Nanobody designs against S-adenosylmethionine tRNA ribosyltransferase

Target sequence: MPDEAEIRDAILGLVRSRAAGKTVCPSEVARGLADDWRPLMDDVWRVAADLHDEGRLAVTQKGEAVDPRAATGPVRLGRV

Starting nanobody, numbered sequentially along the chain: EVQLVESGGGLVQAGGSLRLSCVASGIISINSVMAWYRQPPGNERDWVATILRKVTDYADSVKGRFTVSRDNAKNTLYLQMNSLEPEDTATYYCWDNDYEIWGQGTLVTVSS

The predicted pose of the binder on its target:
Amino acid sequence: MPDEAEIRDAILGLVRSRAAGKTVCPSEVARGLADDWRPLMDDVWRVAADLHDEGRLAVTQKGEAVDPRAATGPVRLGRV
Amino acid sequence: EVQLVESGGGLVQAGGSLRLSCVASGIISINSVMAWYRQPPGNERDWVATILRKVTDYADSVKGRFTVSRDNAKNTLYLQMNSLEPEDTATYYCWDNDYEIWGQGTLVTVSS
């Protein structure tokens, strides 16, 4: 099982490595860390929200910035 | 300490293929994000491809022609480049997120 630090590094690595403006689906993070990835989704969500609160991750829904803790439905992760 | 060394660059005719390798001198976690970038002569460094285990993504300009892959047993990241065009001419750089390091680059020249 990947730990919280590995999830942080994967999120940041994926959003930082790609071209500006490209976003990452949270499930891409989980699939990148485990074959059985669905159990990781709650952890990925929590770590993404923490990174957003720290100002290190942009979170959008349908192209609009949202607070990940208040959003309903799918979100996208991007670099700040 | 840990270094990335790219190889496999060279001169190739348009329509041809090359395979680039990036060998790490130490262990890189299977959970590390790795990527390829390229810097065309006189231009900025552009993103090419990213890999996290088997999850990959590509710049639009190379989709369908380039494939990134990783052999963890060999500590090696690969870029298979097919249907090369003169616009692909650049120095190609390998990047690792965990160490935040770059290789020194390998030059690819595509002639018409």

No experimental measurements back the structures or binding outcomes described here; all are computed predictions.

Design 1. The Asn97→His variant looked like a better predicted binder than the starting nanobody. In CDR3, Asn97 had hydrogen-bonded to the backbone of target Asp9 and rested against Gly13. Histidine kept both contacts and also packed against target Asp9, Leu12 and Arg16, so its ring may have covered this helix more fully. Binder Lys54 also gained a salt bridge to target Asp35. This design became the template, the best so far and the base for further swaps.

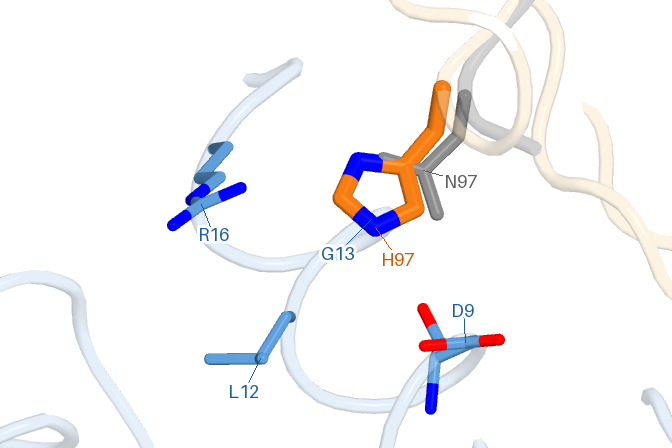
Asn97→His beside target Asp9, Leu12, Gly13 and Arg16, with the old side chain gray, the new one orange and target residues blue. In every panel, a dashed line is a polar contact in that particular model; the text follows the consensus of the predictions, so the two can differ.

Design 2. For Asp57→Ser, the prediction was weakened binding relative to the template. Asp57, in CDR2, had packed against target Arg18 and formed salt bridges with both Arg18 and Lys22. Serine managed only a hydrogen bond to Arg18, and binder Trp47 lost touch with Lys22. A neutral hydroxyl was apparently a poor substitute for a carboxylate facing two positive charges.

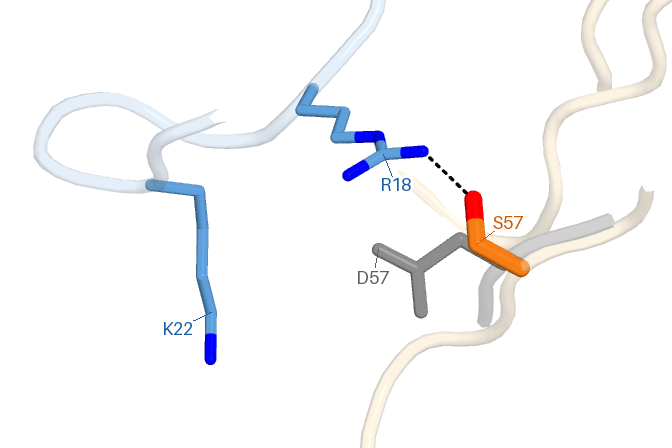
Asp57→Ser with target Arg18 and Lys22.

Design 3. The short version for Leu52→Ile was that binding was expected to be worse. Like leucine, isoleucine at this CDR2 position lay against target Leu14 and Gly32. It also reached target Ala10, while binder Val33 lost its own contact there. Branching nearer the backbone may have suited the space less well, but the contacts did not clearly explain the drop.

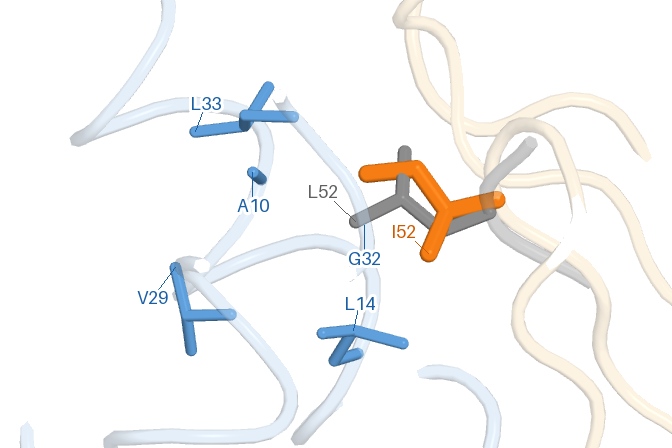
Leu52→Ile with target Ala10, Leu14, Val29, Gly32 and Leu33.

Design 4. Val33→Tyr, placed in the template, seemed highly unfavorable to predicted binding. Val33, in CDR1, had sat against target Ala10, Gly13 and Leu14, where small side chains allow a close approach to the helix. The variant could not be placed on the target with confidence, plausibly because there was no room for an aromatic ring.

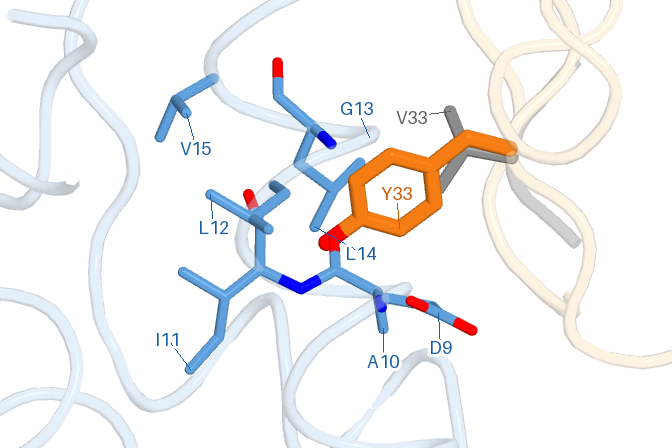
Val33→Tyr laid onto the template's pose, with target Asp9 through Val15.

Design 5. The Asp57→Tyr variant looked like a far worse binder than the template in the model, and no reliable bound arrangement emerged. Like serine, tyrosine removed the charge that had paired with target Arg18 and Lys22. Its added bulk may explain why the penalty was larger.

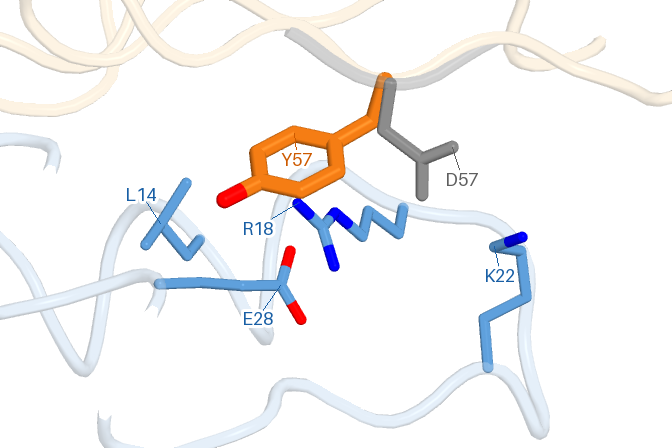
Asp57→Tyr laid onto the template's pose, with target Leu14, Arg18, Lys22 and Glu28.

Design 6. For His97→Tyr, predicted binding was essentially unchanged. Tyrosine still covered target Asp9, Leu12 and Gly13, but gave up the Arg16 contact and the hydrogen bond to the Asp9 backbone. Binder Val33 also lost target Ala10. That these losses cost so little suggested that a ring against the helix mattered more than that particular bond. The template kept His97.

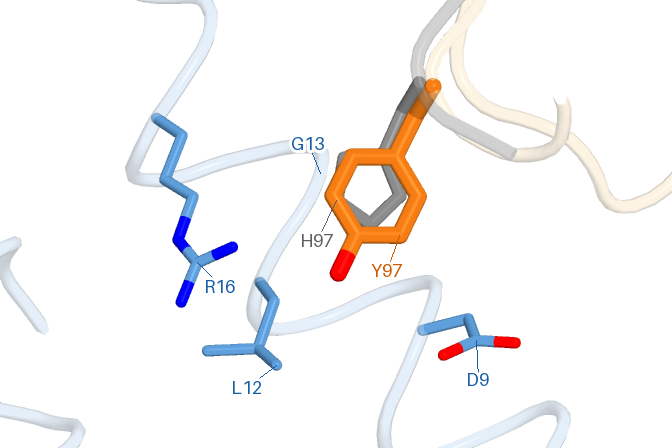
His97→Tyr with target Asp9, Leu12, Gly13 and Arg16.

Design 7. In short, Glu100→Phe was predicted to worsen binding. Glu100, in CDR3, had only grazed target Arg16, and phenylalanine found no consistent contact. Binder His97 traded its packing on Arg16 for a hydrogen bond and lost its bond to the target Asp9 backbone, while binder Val33 lost target Ala10. The cost may have come from removing a negative charge near the arginine or from disturbing the loop.

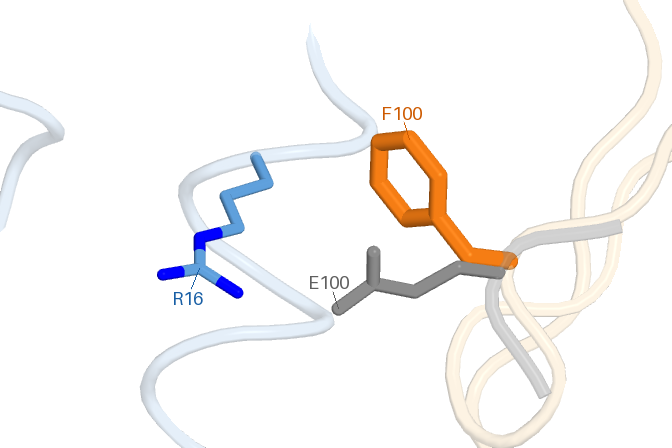
Glu100→Phe with target Arg16.

Design 8. Val55→Asp appeared unfavorable to binding in the prediction. Val55, in CDR2, had rested on target Arg31 and Gly32. Aspartate kept only Gly32 and brought its negative charge close to target Glu28. Repulsion and reduced packing were both plausible causes.

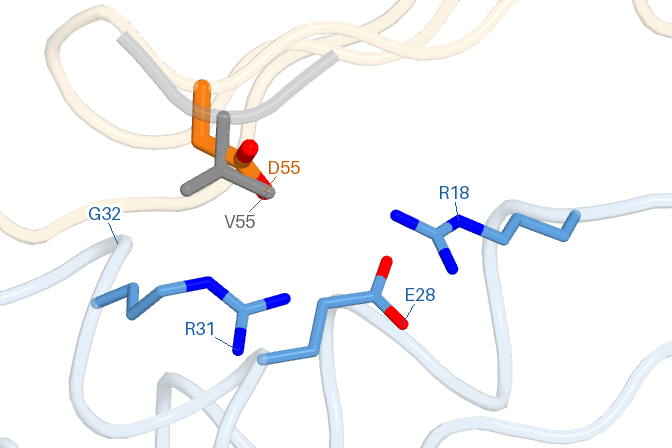
Val55→Asp with target Arg18, Glu28, Arg31 and Gly32.

Design 9. The Trp95→Phe variant looked like a much poorer predicted binder than the template. Trp95, in CDR3, had packed against target Ser17, whereas phenylalanine made no lasting contact. Binder Tyr37 also stopped packing on Ser17, and binder His97 picked up Ser17 while losing both its packing and its backbone hydrogen bond at target Asp9. The large indole may have been supporting its neighbors as well as touching the target.

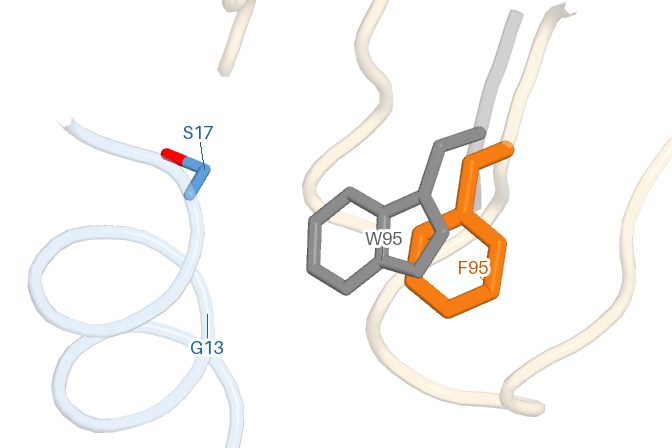
Trp95→Phe with target Gly13 and Ser17.

Design 10. For Trp95→Thr, computed binding was greatly weakened relative to the template. Threonine also failed to hold the contact with target Ser17. Binder Tyr37 again lost its packing there, binder Trp47 lost target Ala19, and binder His97 lost its bond to the target Asp9 backbone. Since neither a smaller ring nor a short polar group served, the site probably needed tryptophan's size and shape.

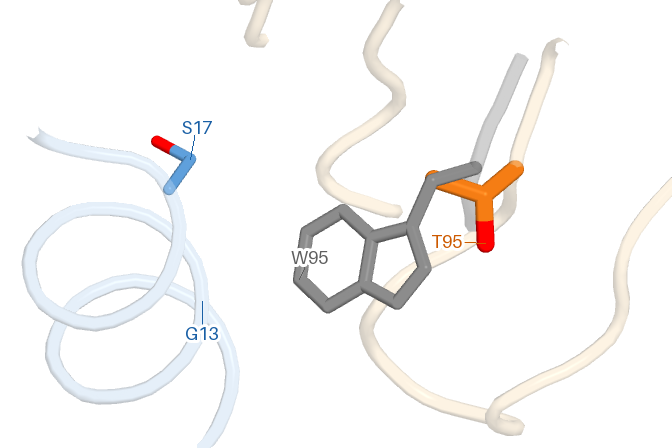
Trp95→Thr with target Gly13 and Ser17.

Design 11. The short version for Arg53→Met was a prediction of far worse binding. Methionine preserved this CDR2 residue's packing on target Gly32 and Leu33, but could not supply arginine's hydrogen bond to the Leu33 backbone. The contact between binder Val33 and target Ala10 also went. Backbone carbonyls at the end of a helix welcome positively charged donors, which may be why chain length alone was not enough.

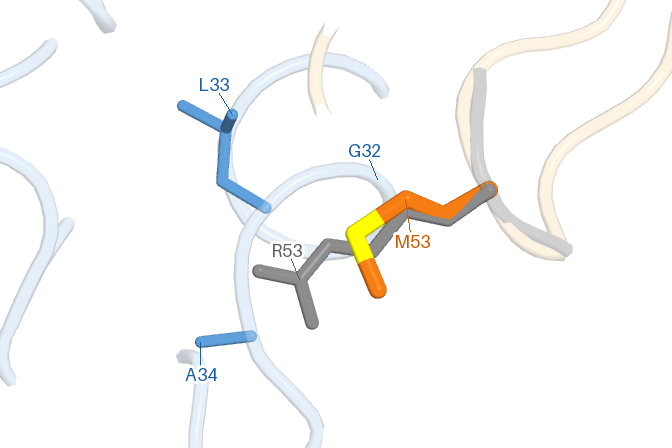
Arg53→Met with target Gly32, Leu33 and Ala34.

Design 12. Leu52→Lys seemed strongly unfavorable to modelled binding and left no trustworthy pose. Leucine had occupied a nonpolar patch formed by target Leu14 and Gly32, where burying a charge would probably be costly. Together with the isoleucine result, this suggested a site sensitive to both shape and polarity.

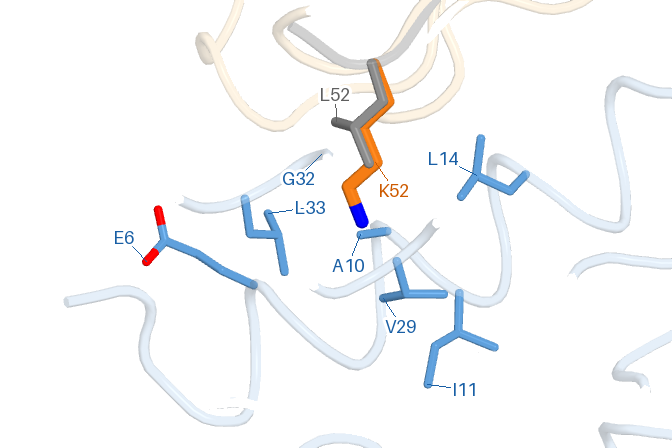
Leu52→Lys laid onto the template's pose, with target residues including Ala10, Leu14, Val29, Gly32 and Leu33.

Design 13. The Val55→Leu + Asp98→Ser variant looked like a better predicted binder than the template. Leu55 kept target Gly32, gave up Arg31 and reached Leu14 and Glu28. In CDR3, Asp98 had sat near the like charge of target Asp9; serine hydrogen-bonded to that residue instead, and binder His97 gained a bond to it too. Either better nonpolar packing or relief of repulsion could have helped, and this design alone could not separate them. Both swaps entered the template.

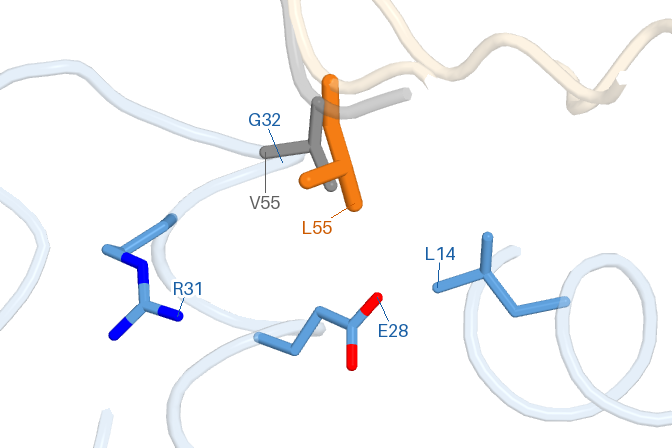
Val55→Leu with target Leu14, Glu28, Arg31 and Gly32.

Design 14. For Thr50→Ser, the predicted outcome was weaker binding than the template's. Serine kept this CDR2 residue's hydrogen bond to target Ser17 but lost the packing against it. Binder Trp47 gained a bond to the Ser17 backbone, while binder Asp57 lost its salt bridge to target Lys22. Threonine's methyl group may have helped keep this region seated.

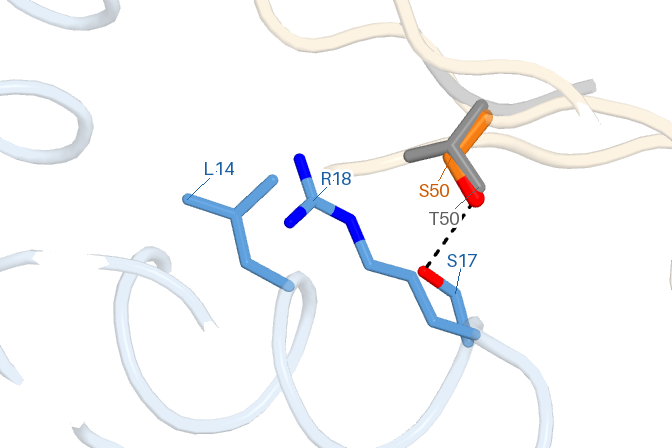
Thr50→Ser with target Leu14, Ser17 and Arg18.

Design 15. In short, Asn31→Ile was expected to improve binding. Asn31, in CDR1, had hydrogen-bonded to target Glu6 and touched Leu33. Isoleucine gave up the bond and packed against target Pro2, Glu6 and Leu33, so nonpolar coverage was probably worth more here. CDR2 contacts shifted too: binder Arg53 bonded to the backbone of target Arg31 and Gly32 instead of Leu33, binder Thr50 moved its packing from target Ser17 to Arg18, and binder Leu52 lost a contact with target Leu33. Ile31 joined the template.

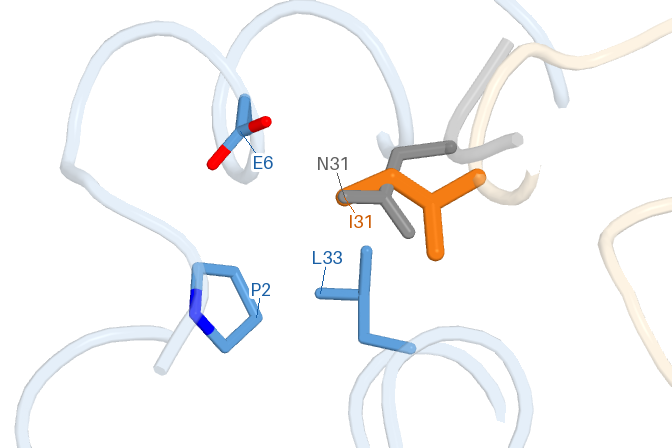
Asn31→Ile with target Pro2, Glu6 and Leu33.

Design 16. Ser98→Asp, placed in the template, seemed inconsequential for predicted binding. The reversal replaced a hydrogen bond to target Asp9 with the original like-charge pairing, and binder His97 switched its own bond to the Asp9 backbone. This tolerance suggested that Leu55 had supplied most of the gain in design 13, although the comparison now included Ile31. The template kept Ser98.

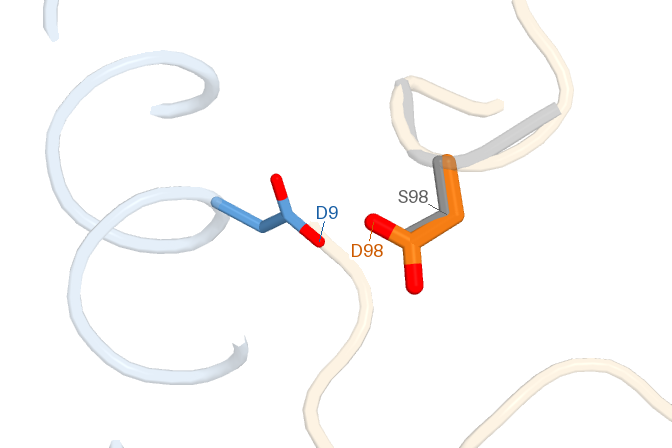
Ser98→Asp with target Asp9.

The best overall was design 15, carrying Asn31→Ile + Val55→Leu + Asn97→His + Asp98→Ser. It was predicted to bind far better than the starting nanobody, with a confidently modelled interface.

Final sequence: EVQLVESGGGLVQAGGSLRLSCVASGIISIISVMAWYRQPPGNERDWVATILRKLTDYADSVKGRFTVSRDNAKNTLYLQMNSLEPEDTATYYCWDHSYEIWGQGTLVTVSS

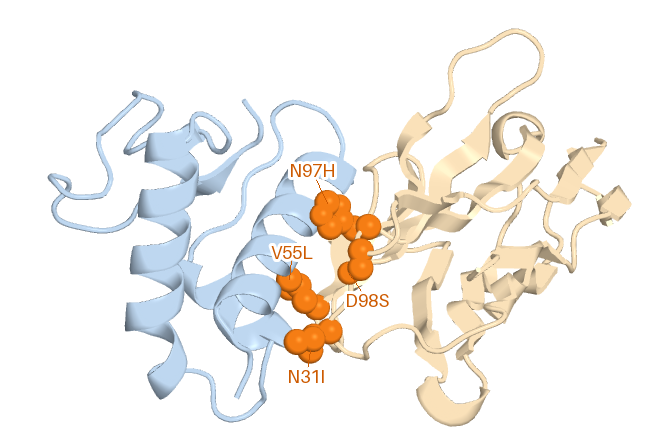
The whole final complex, with the target pale blue, the binder pale orange and side chains that differ from the start as orange spheres.

The predictions favored closely fitted nonpolar side chains against the target's helices. On the binder, that meant isoleucine at 31 over target Pro2 and Leu33, a small valine at 33 against target Gly13, and leucines at 52 and 55 on target Leu14. Binder position 97 did well with a ring, histidine or tyrosine, over target Asp9, Leu12 and Gly13. Around target Ser17, the predictions favored binder Trp95 and Thr50; framework residues Tyr37 and Trp47 also made contact there but were never varied.

Charge was favored where it had a partner. Binder Asp57 paired with target Arg18 and Lys22, and binder Arg53 ended up bonding to the backbone of target Arg31, Gly32 and Ala34 and, with binder Lys54, forming salt bridges to target Asp35. Binder position 98 accepted serine or aspartate, while glutamate was preferred to phenylalanine at 100. The binder changes to avoid, by these predictions, were bulk at 33, isoleucine or lysine at 52, an acid at 55, smaller side chains at 50 or 95, and loss of the charge at 53 or 57.